# Redesigning a nanobody against a SnoaL-like protein

The surface this nanobody covers is a patchwork of helix, strand and loop. The strands offer mostly hydrophobic side chains, while the helices and loops add polar groups and positively charged arginines. It belongs to our target, a SnoaL-like domain-containing protein from Alphaproteobacteria.

Target sequence: MSTPNSATISAFIHAQVQAWNQRDKKAFLAAYRKIAPGKLTIEYVGRSAPADGWAVLEQMWENTNAIVDIEEVLLSVNGSEAACHNINHMPSRDLKIHTVELYAFDGDDVNVRYFINNN

Starting nanobody: EVQLVESGGGLVQPGGSLRLSCAASGRTSSIFSMGWFRQAPGKGRELVASIMVVYGVTYYPDSVEGRFTISRDNAKRMVYLQMNSLRAEDTAVYYCAAATRGDEEELYDYWGQGTQVTVSS

Folding the sequences together gives this model.
Amino acid sequence: MSTPNSATISAFIHAQVQAWNQRDKKAFLAAYRKIAPGKLTIEYVGRSAPADGWAVLEQMWENTNAIVDIEEVLLSVNGSEAACHNINHMPSRDLKIHTVELYAFDGDDVNVRYFINNN
Amino acid sequence: EVQLVESGGGLVQPGGSLRLSCAASGRTSSIFSMGWFRQAPGKGRELVASIMVVYGVTYYPDSVEGRFTISRDNAKRMVYLQMNSLRAEDTAVYYCAAATRGDEEELYDYWGQGTQVTVSS
Repeated sequence: MSTPNSATISAFIHAQVQAWNQRDKKAFLAAYRKIAPGKLTIEYVGRSAPADGWAVLEQMWENTNAIVDIEEVLLSVNGSEAACHNINHMPSRDLKIHTVELYAFDGDDVNVRYFINNN
Repeated sequence: EVQLVESGGGLVQPGGSLRLSCAASGRTSSIFSMGWFRQAPGKGRELVASIMVVYGVTYYPDSVEGRFTISRDNAKRMVYLQMNSLRAEDTAVYYCAAATRGDEEELYDYWGQGTQVTVSS
């Protein structure tokens, strides 16, 4: 399969955030299945090794979806890569957690690197 | 299932330091938050430090803020509590605990056996 174009990448980023905020797990995972029909790898930089992204998405959902709303601040797509600045709102704790998320798209494969800034 | 084993407790003089360790095993990928609780004789259990494993966000109550530091080593599946400037009122059994569905204190369902910390001259 060919690497997705910038419009497809942008639509994916928005769709998975929208599904997350709507508490729609099926739509959330489907957005990833559509963009990453091959291998999905996710790493929390400095906190985890790169791992099977499907397992990471399941744990992310199970652990945090109910208590986190995501605000998209900035999306930059360039070629086969995307960089996002998001704010993860955790209202029950009065917290705003800033993330920078780097997406690399290579045919059917997607690699995601999360940089989490809690200060 | 998540299993937690504490170590590093002991006797220390006031003003001293001690580092507690907590080894996590089992389904550790399901852990959202790790915490250290303490229980002094005749008192209720109280949270003294917590860390959201992925987010790295820490919390400390006022009684230990600035003296205690929670940290983790994901590669070794370890969580640490560095305790500095220890006082007699820090004497307690310290428990490592884990929560899988959030970080509220009532969600800590997995507990270690406890390690005694005694601050005495």

All structures here are computed, and every effect on binding is a judgment drawn from a predicted interface, with nothing measured. Numbering runs sequentially along each chain, without an antibody numbering scheme.

At the start, the nanobody's CDR2 loop makes most of the contacts, touching the target's Y44, R47, N88, M90, L95, I97 and N118. From CDR1, F32 rests on the target's helical N63 and T64. Framework residue N74 holds the target's R47, and D103 in CDR3 pairs with the target's R93.

All mutations are in the nanobody. Each mutant is built on and compared with the baseline, meaning the best design so far.

## What do S30G and Y55F do?

The mutant ranks worse, and its placement is uncertain. S30 in CDR1 only grazes the target's Q59 and N63. Y55 in CDR2 is far busier, hydrogen bonding to the target's N88, packing against N88, M90 and I97, and bonding to R47 through its backbone. Phenylalanine lacks the hydroxyl for the N88 bond, a plausible cost, though glycine may also loosen CDR1.

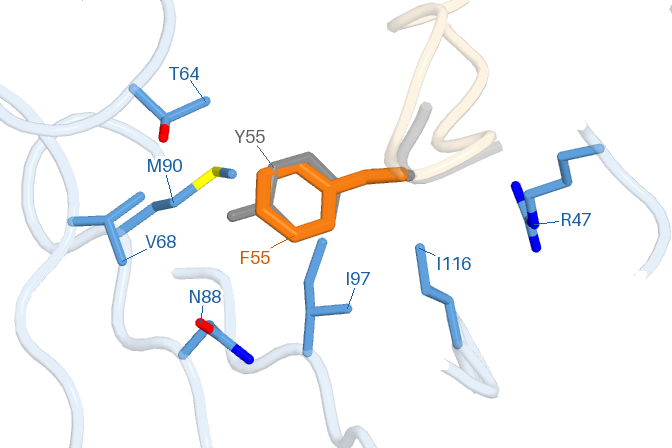
Y55F near the target's R47, N88, M90 and I97, with the old side chain gray, the new one orange and target residues blue. These views use one predicted model apiece and draw its polar contacts as dashes; some don't hold up in repeat predictions, and the text doesn't count them.

## How does the interface take V57I and E104A?

The ranking hardly moves, so the baseline stays. V57 in CDR2 leans on the target's L95, whereas the larger isoleucine meets Y44 and R47 in a shifted pose, and the nanobody's Y55 stops packing against N88. This looks like an even trade. Position 104 in CDR3 has no lasting contact before or after.

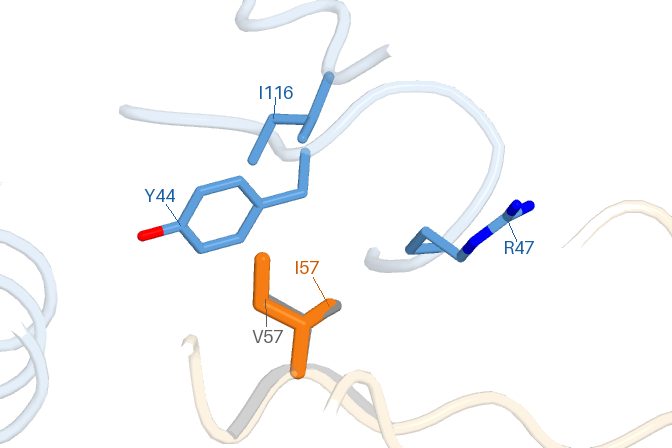
V57I by the target's Y44, R47 and I116, with the old binder laid onto the new pose.

## What happens with S30D and F32I?

This pair ranks far worse, with no reliable pose. Isoleucine replaces the flat ring lying on the target's N63 and T64 with a branched shape, and aspartate brings a charge to the edge of the same helix. Either could be responsible.

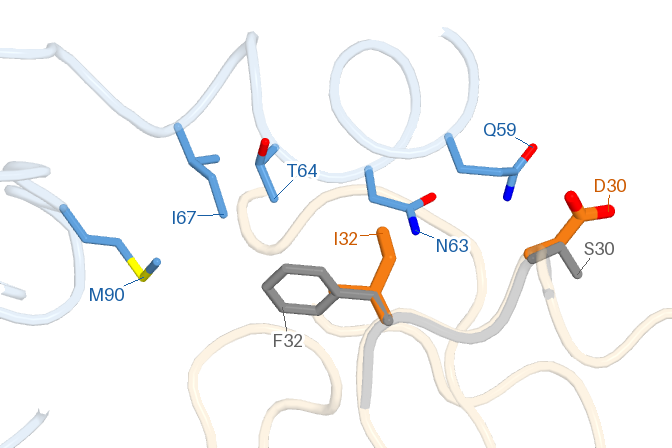
F32I and S30D laid onto the earlier pose, near the target's Q59, N63, T64 and I67.

## Where do I31M and V54K lead?

They lead to a far worse rank, and the nanobody cannot be placed with confidence. I31 in CDR1 merely brushes the target's N63, but V54 in CDR2 packs against Y44 and bonds to R47 through its backbone. A long, positive lysine may fit poorly beside that ring and arginine, although the methionine's share is unknown.

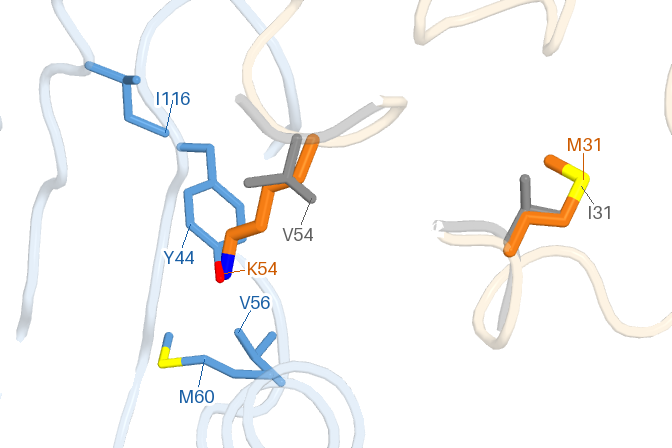
V54K and I31M laid onto the earlier pose, with the target's Y44, M60 and I116.

## What about F32H and V57Q?

The result is far worse than the baseline, and the pose is unresolved. Both mutations make a packing residue more polar: F32 lies on the target's N63 and T64, and V57 on its L95. A leucine offers glutamine no hydrogen bond, which may be part of the cost.

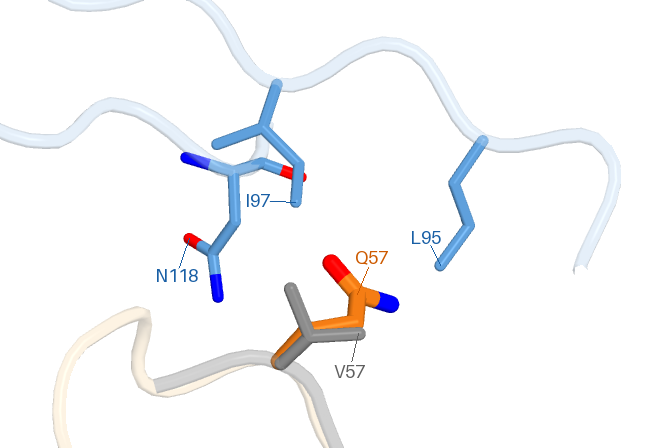
V57Q laid onto the earlier pose, beside the target's L95, I97 and N118.

## How do Y55F and G56E fare?

They rank worse, without a dependable pose. The hydroxyl that reaches the target's N88 is gone again. G56 in CDR2 bonds to the target's N118 through its backbone, and glutamate may restrict a loop shape that glycine adopts easily.

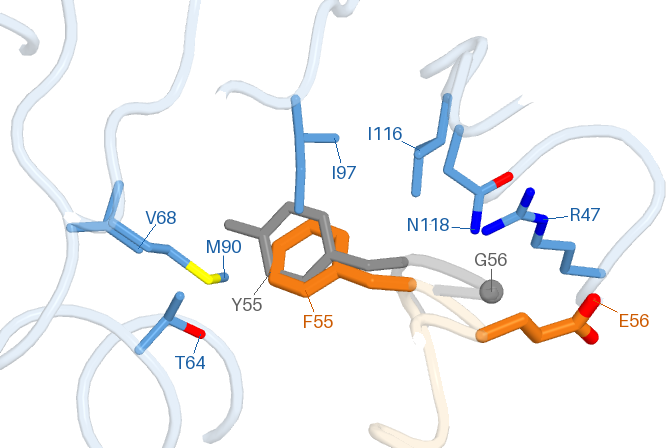
Y55F and G56E near the target's R47, M90, I97 and N118.

## What comes of Y55Q and G56Y?

The mutant ranks far worse and finds no clear seat on the target. Glutamine can hydrogen bond, but has no ring to cover the target's M90 and I97. Tyrosine at 56, meanwhile, adds bulk where the backbone approaches the target's N118.

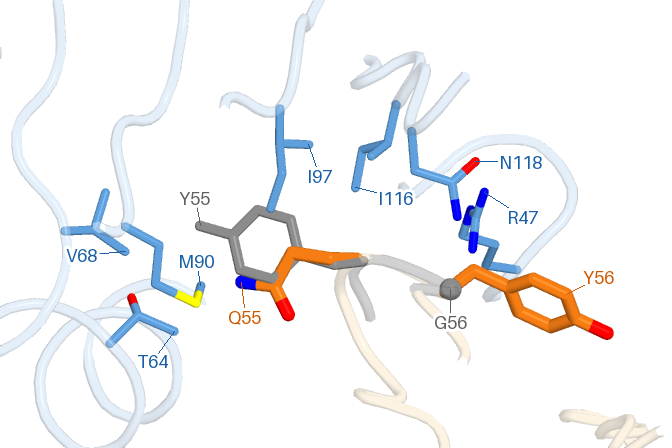
Y55Q and G56Y laid onto the earlier pose, among the target's R47, M90, I97 and N118.

## And Y55F with V57Y?

This combination comes out far worse, its position in doubt. On top of removing the hydroxyl that bonds to the target's N88, it puts a large ring where a compact valine meets L95. Crowding there could compound the loss.

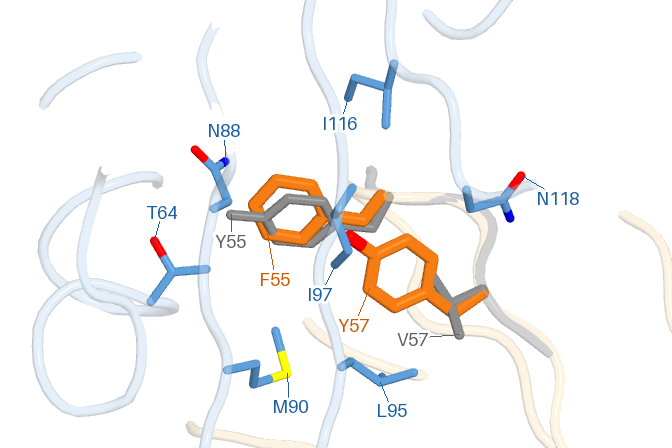
Y55F and V57Y laid onto the earlier pose, with the target's N88, M90, L95 and I97.

## What effect do S29N and S30L have?

The mutant ranks level with the baseline and is not kept. In CDR1, asparagine skims the target's Q59 just as S29 does. Leucine keeps the faint touch of S30 on N63 and loses the one on Q59. These side chains seem peripheral in this pose.

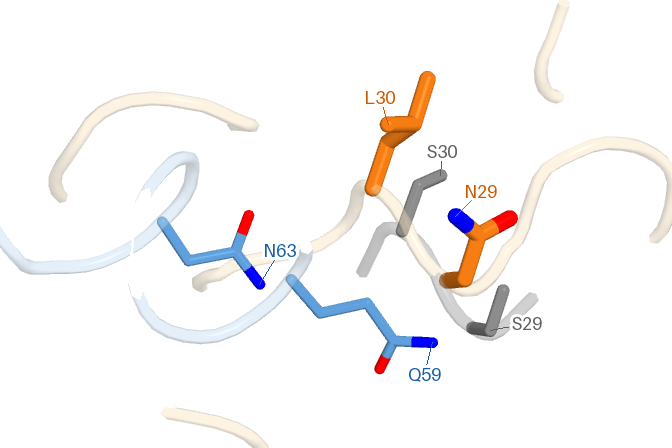
S30L and S29N beside the target's Q59 and N63.

## What follows from F32A and D103E?

The rank is essentially unchanged, and the baseline stands. Alanine still packs against the target's N63, though no longer T64, and glutamate preserves the salt bridge to R93. The ring at 32 is thus dispensable in this pairing, so losing it is unlikely to be the whole story behind the F32I and F32H mutants.

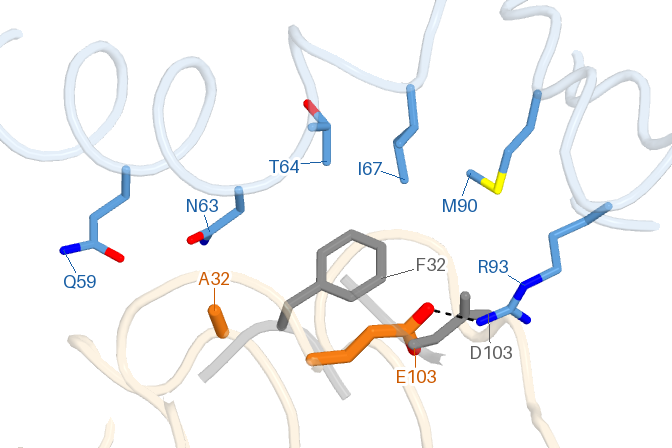
F32A and D103E with the target's N63, T64, I67 and R93.

## How do Y55D and G102R play out?

They rank far worse, leaving no trustworthy pose. Aspartate puts a short, charged group where tyrosine covers the target's hydrophobic M90 and I97. G102 in CDR3 has no stable contact, but arginine adds positive charge next to D103, the partner of the target's R93. Both could hurt.

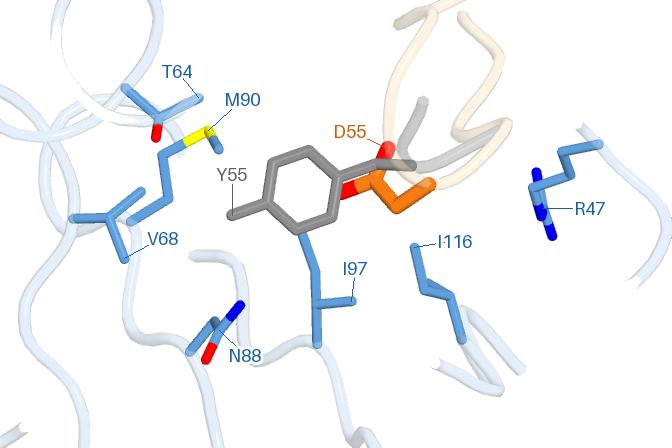
Y55D laid onto the earlier pose, near the target's N88, M90 and I97.

## What does Y55F do alongside V57L?

The pair ranks far worse, and the prediction cannot settle on a placement. Leucine is chemically a reasonable partner for the target's L95, but its longer reach may disturb a loop already missing the bond to N88. Without single mutants, that remains a guess.

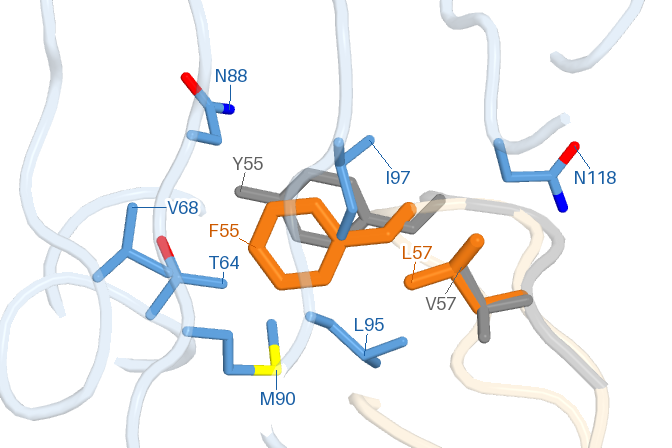
Y55F and V57L laid onto the earlier pose, by the target's N88, M90, L95 and I97.

## Where do Y55K and G56T land?

They land at a far worse rank, with the docking uncertain. Lysine trades the ring on the target's M90 and I97 for a positive charge near R47. Branched threonine may also strain the backbone that bonds to the target's N118.

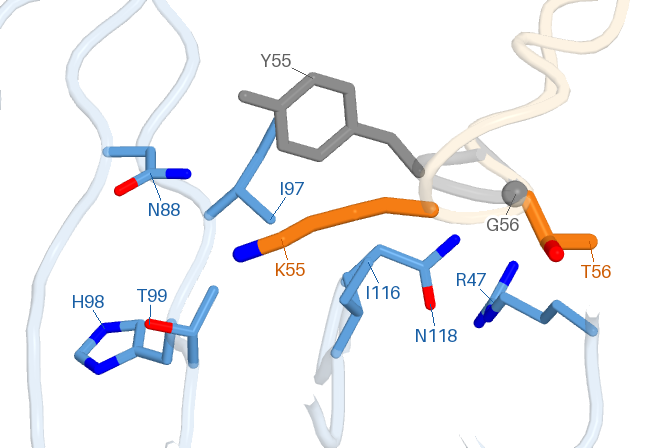
Y55K and G56T laid onto the earlier pose, near the target's R47, N88, I97 and N118.

## What is the result of Y55L and D103L?

The ranking is far worse, and no convincing pose emerges. Leucine is hydrophobic enough for the target's M90 and I97, but its side chain can neither hydrogen bond to N88 from position 55 nor form a salt bridge with R93 from position 103. Both polar links probably matter.

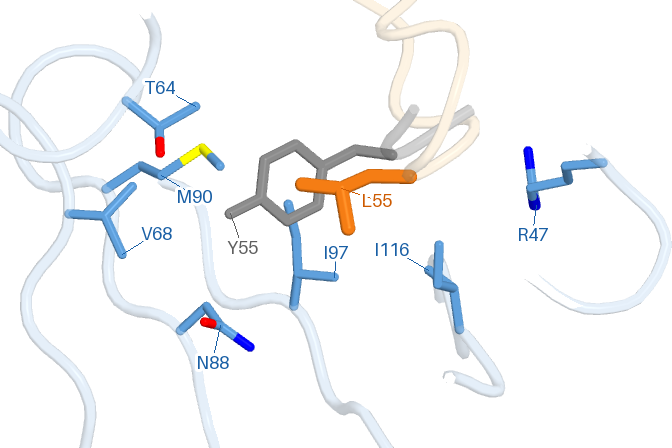
Y55L among the target's R47, N88, M90 and I97.

## What do A99E and R101K change?

This mutant ranks far better and becomes the baseline. Neither original CDR3 residue has a lasting contact. Now E99 forms a salt bridge with the target's R93, taking over from D103, and K101 lightly touches N63. Elsewhere, the nanobody's F32 gains packing on the target's M90, and its M52 on L95.

An acid at 99 may hold the arginine from a position that lets the other loops sit closer. That is an inference, since the two mutations arrive together.

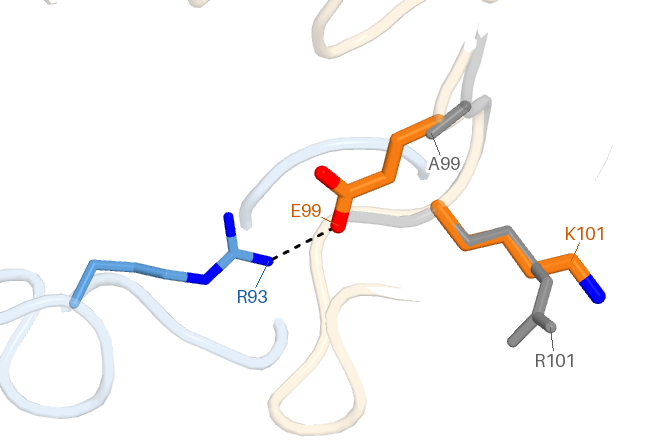
A99E and R101K with the target's R93.

## How does the new baseline respond to D103E and L107R?

It ranks better with them, so both are carried forward along with A99E and R101K. Position 103 bonds to the target's R93 through its backbone before and after, and position 107, also in CDR3, makes no persistent contact either way. These contacts don't explain the gain.

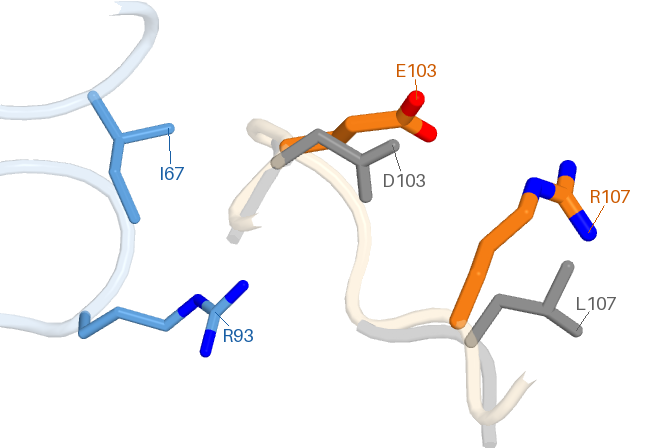
D103E and L107R with the target's I67 and R93.

## What happens on adding S30F and G102D?

The rank gets far worse. In this baseline, the backbones of S30 and G102 both hydrogen bond to the target's N63. Both bonds vanish: F30 only grazes E62, and D102 holds no regular contact.

The packing rearranges too. The nanobody's V54 leaves the target's Y44 for N63 and T64, its F32 moves from T64 to R93, and its M52 loses R93. The new side chains may keep the loops from lying close against the helix.

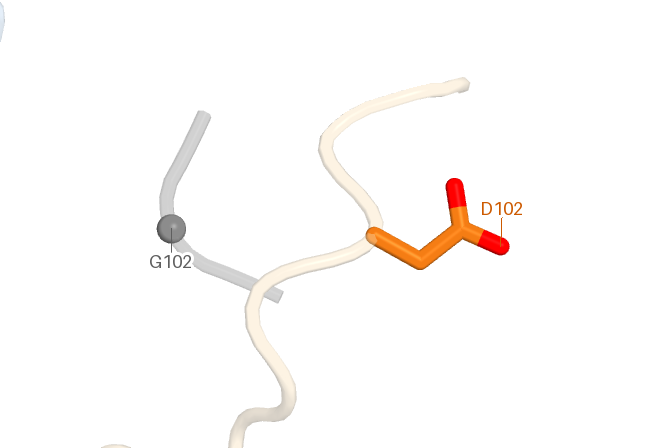
G102D, with the old binder laid onto the new pose and no target residue near enough to draw.

## What do S30A and V54E bring?

They bring a far worse rank. A30 loses the backbone bond to the target's N63. E54 hydrogen bonds to Y44 and packs against M60 and T64, but gives up valine's packing on Y44 and the backbone bond to R47.

The nanobody's M52 also loses the target's R93 and L95, its F32 swaps T64 for R93, and its Y55 picks up T64. As with lysine, a long charged residue at 54 may displace the loop, though neither is tested alone.

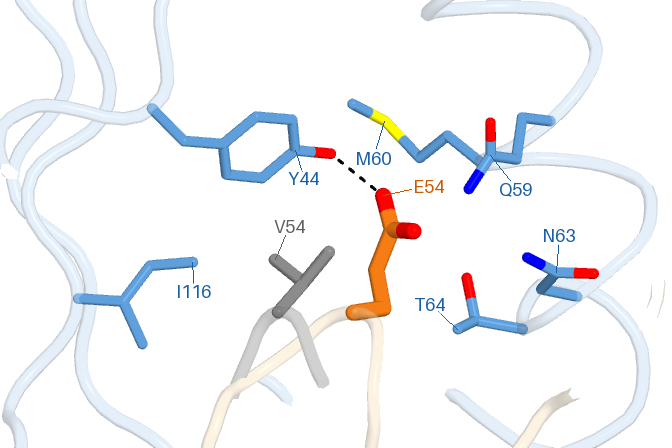
V54E among the target's Y44, M60, N63 and T64.

## How do Y55D and G56F turn out?

They rank far worse, and the pose becomes indeterminate. Aspartate cannot reproduce tyrosine's broad contact with the target's N88, M90 and I97, and phenylalanine may crowd the approach to N118. Even with the revised CDR3, this stretch of CDR2 appears sensitive.

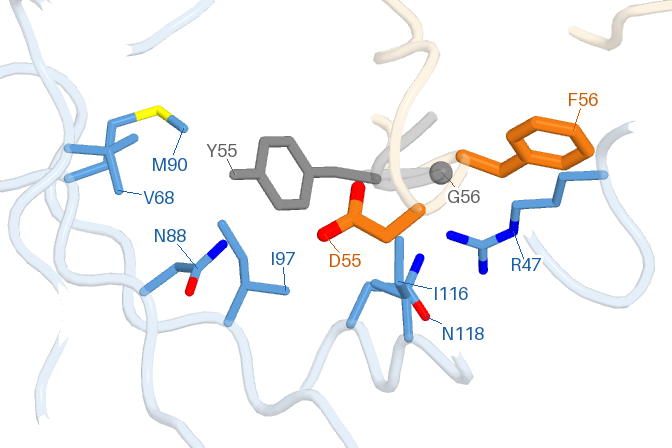
Y55D and G56F laid onto the earlier pose, near the target's N88, M90, I97 and N118.

## What does this target want from a binder?

The best design carries A99E, R101K, D103E and L107R, all in CDR3. It ranks far better than the start, and its interface is predicted with confidence.

Final nanobody: EVQLVESGGGLVQPGGSLRLSCAASGRTSSIFSMGWFRQAPGKGRELVASIMVVYGVTYYPDSVEGRFTISRDNAKRMVYLQMNSLRAEDTAVYYCAAETKGEEEERYDYWGQGTQVTVSS

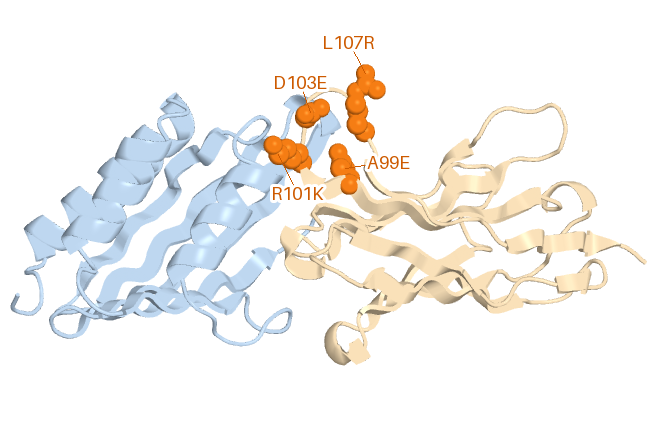
The final complex, with the target pale blue, the binder pale orange and side chains that differ from the start as orange spheres.

The predictions favor keeping the nanobody's CDR2 intact. Tyrosine at 55 supplies both a ring for the target's M90 and I97 and a hydroxyl for N88. Every mutant replacing it ranks worse, although each carries a second mutation. Around it, the favored residues are glycine at 56, bonded to the target's N118, and modest hydrophobic side chains: V54 on Y44, V57 on L95, and M52 on M90, R93 and L95. The backbones of 54 and 55, with framework N74, secure the target's R47.

They also favor acids around the target's R93. The nanobody's E99 and E106 form salt bridges with it, E103 bonds to it through the backbone, and E104 packs against the neighboring S92.

At the target's N63, close backbone contact is favored, from the nanobody's S30, T100 and G102. Its F32 covers the target's N63, T64, I67 and M90, though alanine is tolerated in an earlier pairing.

The changes to avoid, judging from these paired mutations, are charge at 54, any replacement of Y55 or G56, a large or polar side chain at 57, and substitutions at 30 or 102 once their backbones engage the target's N63.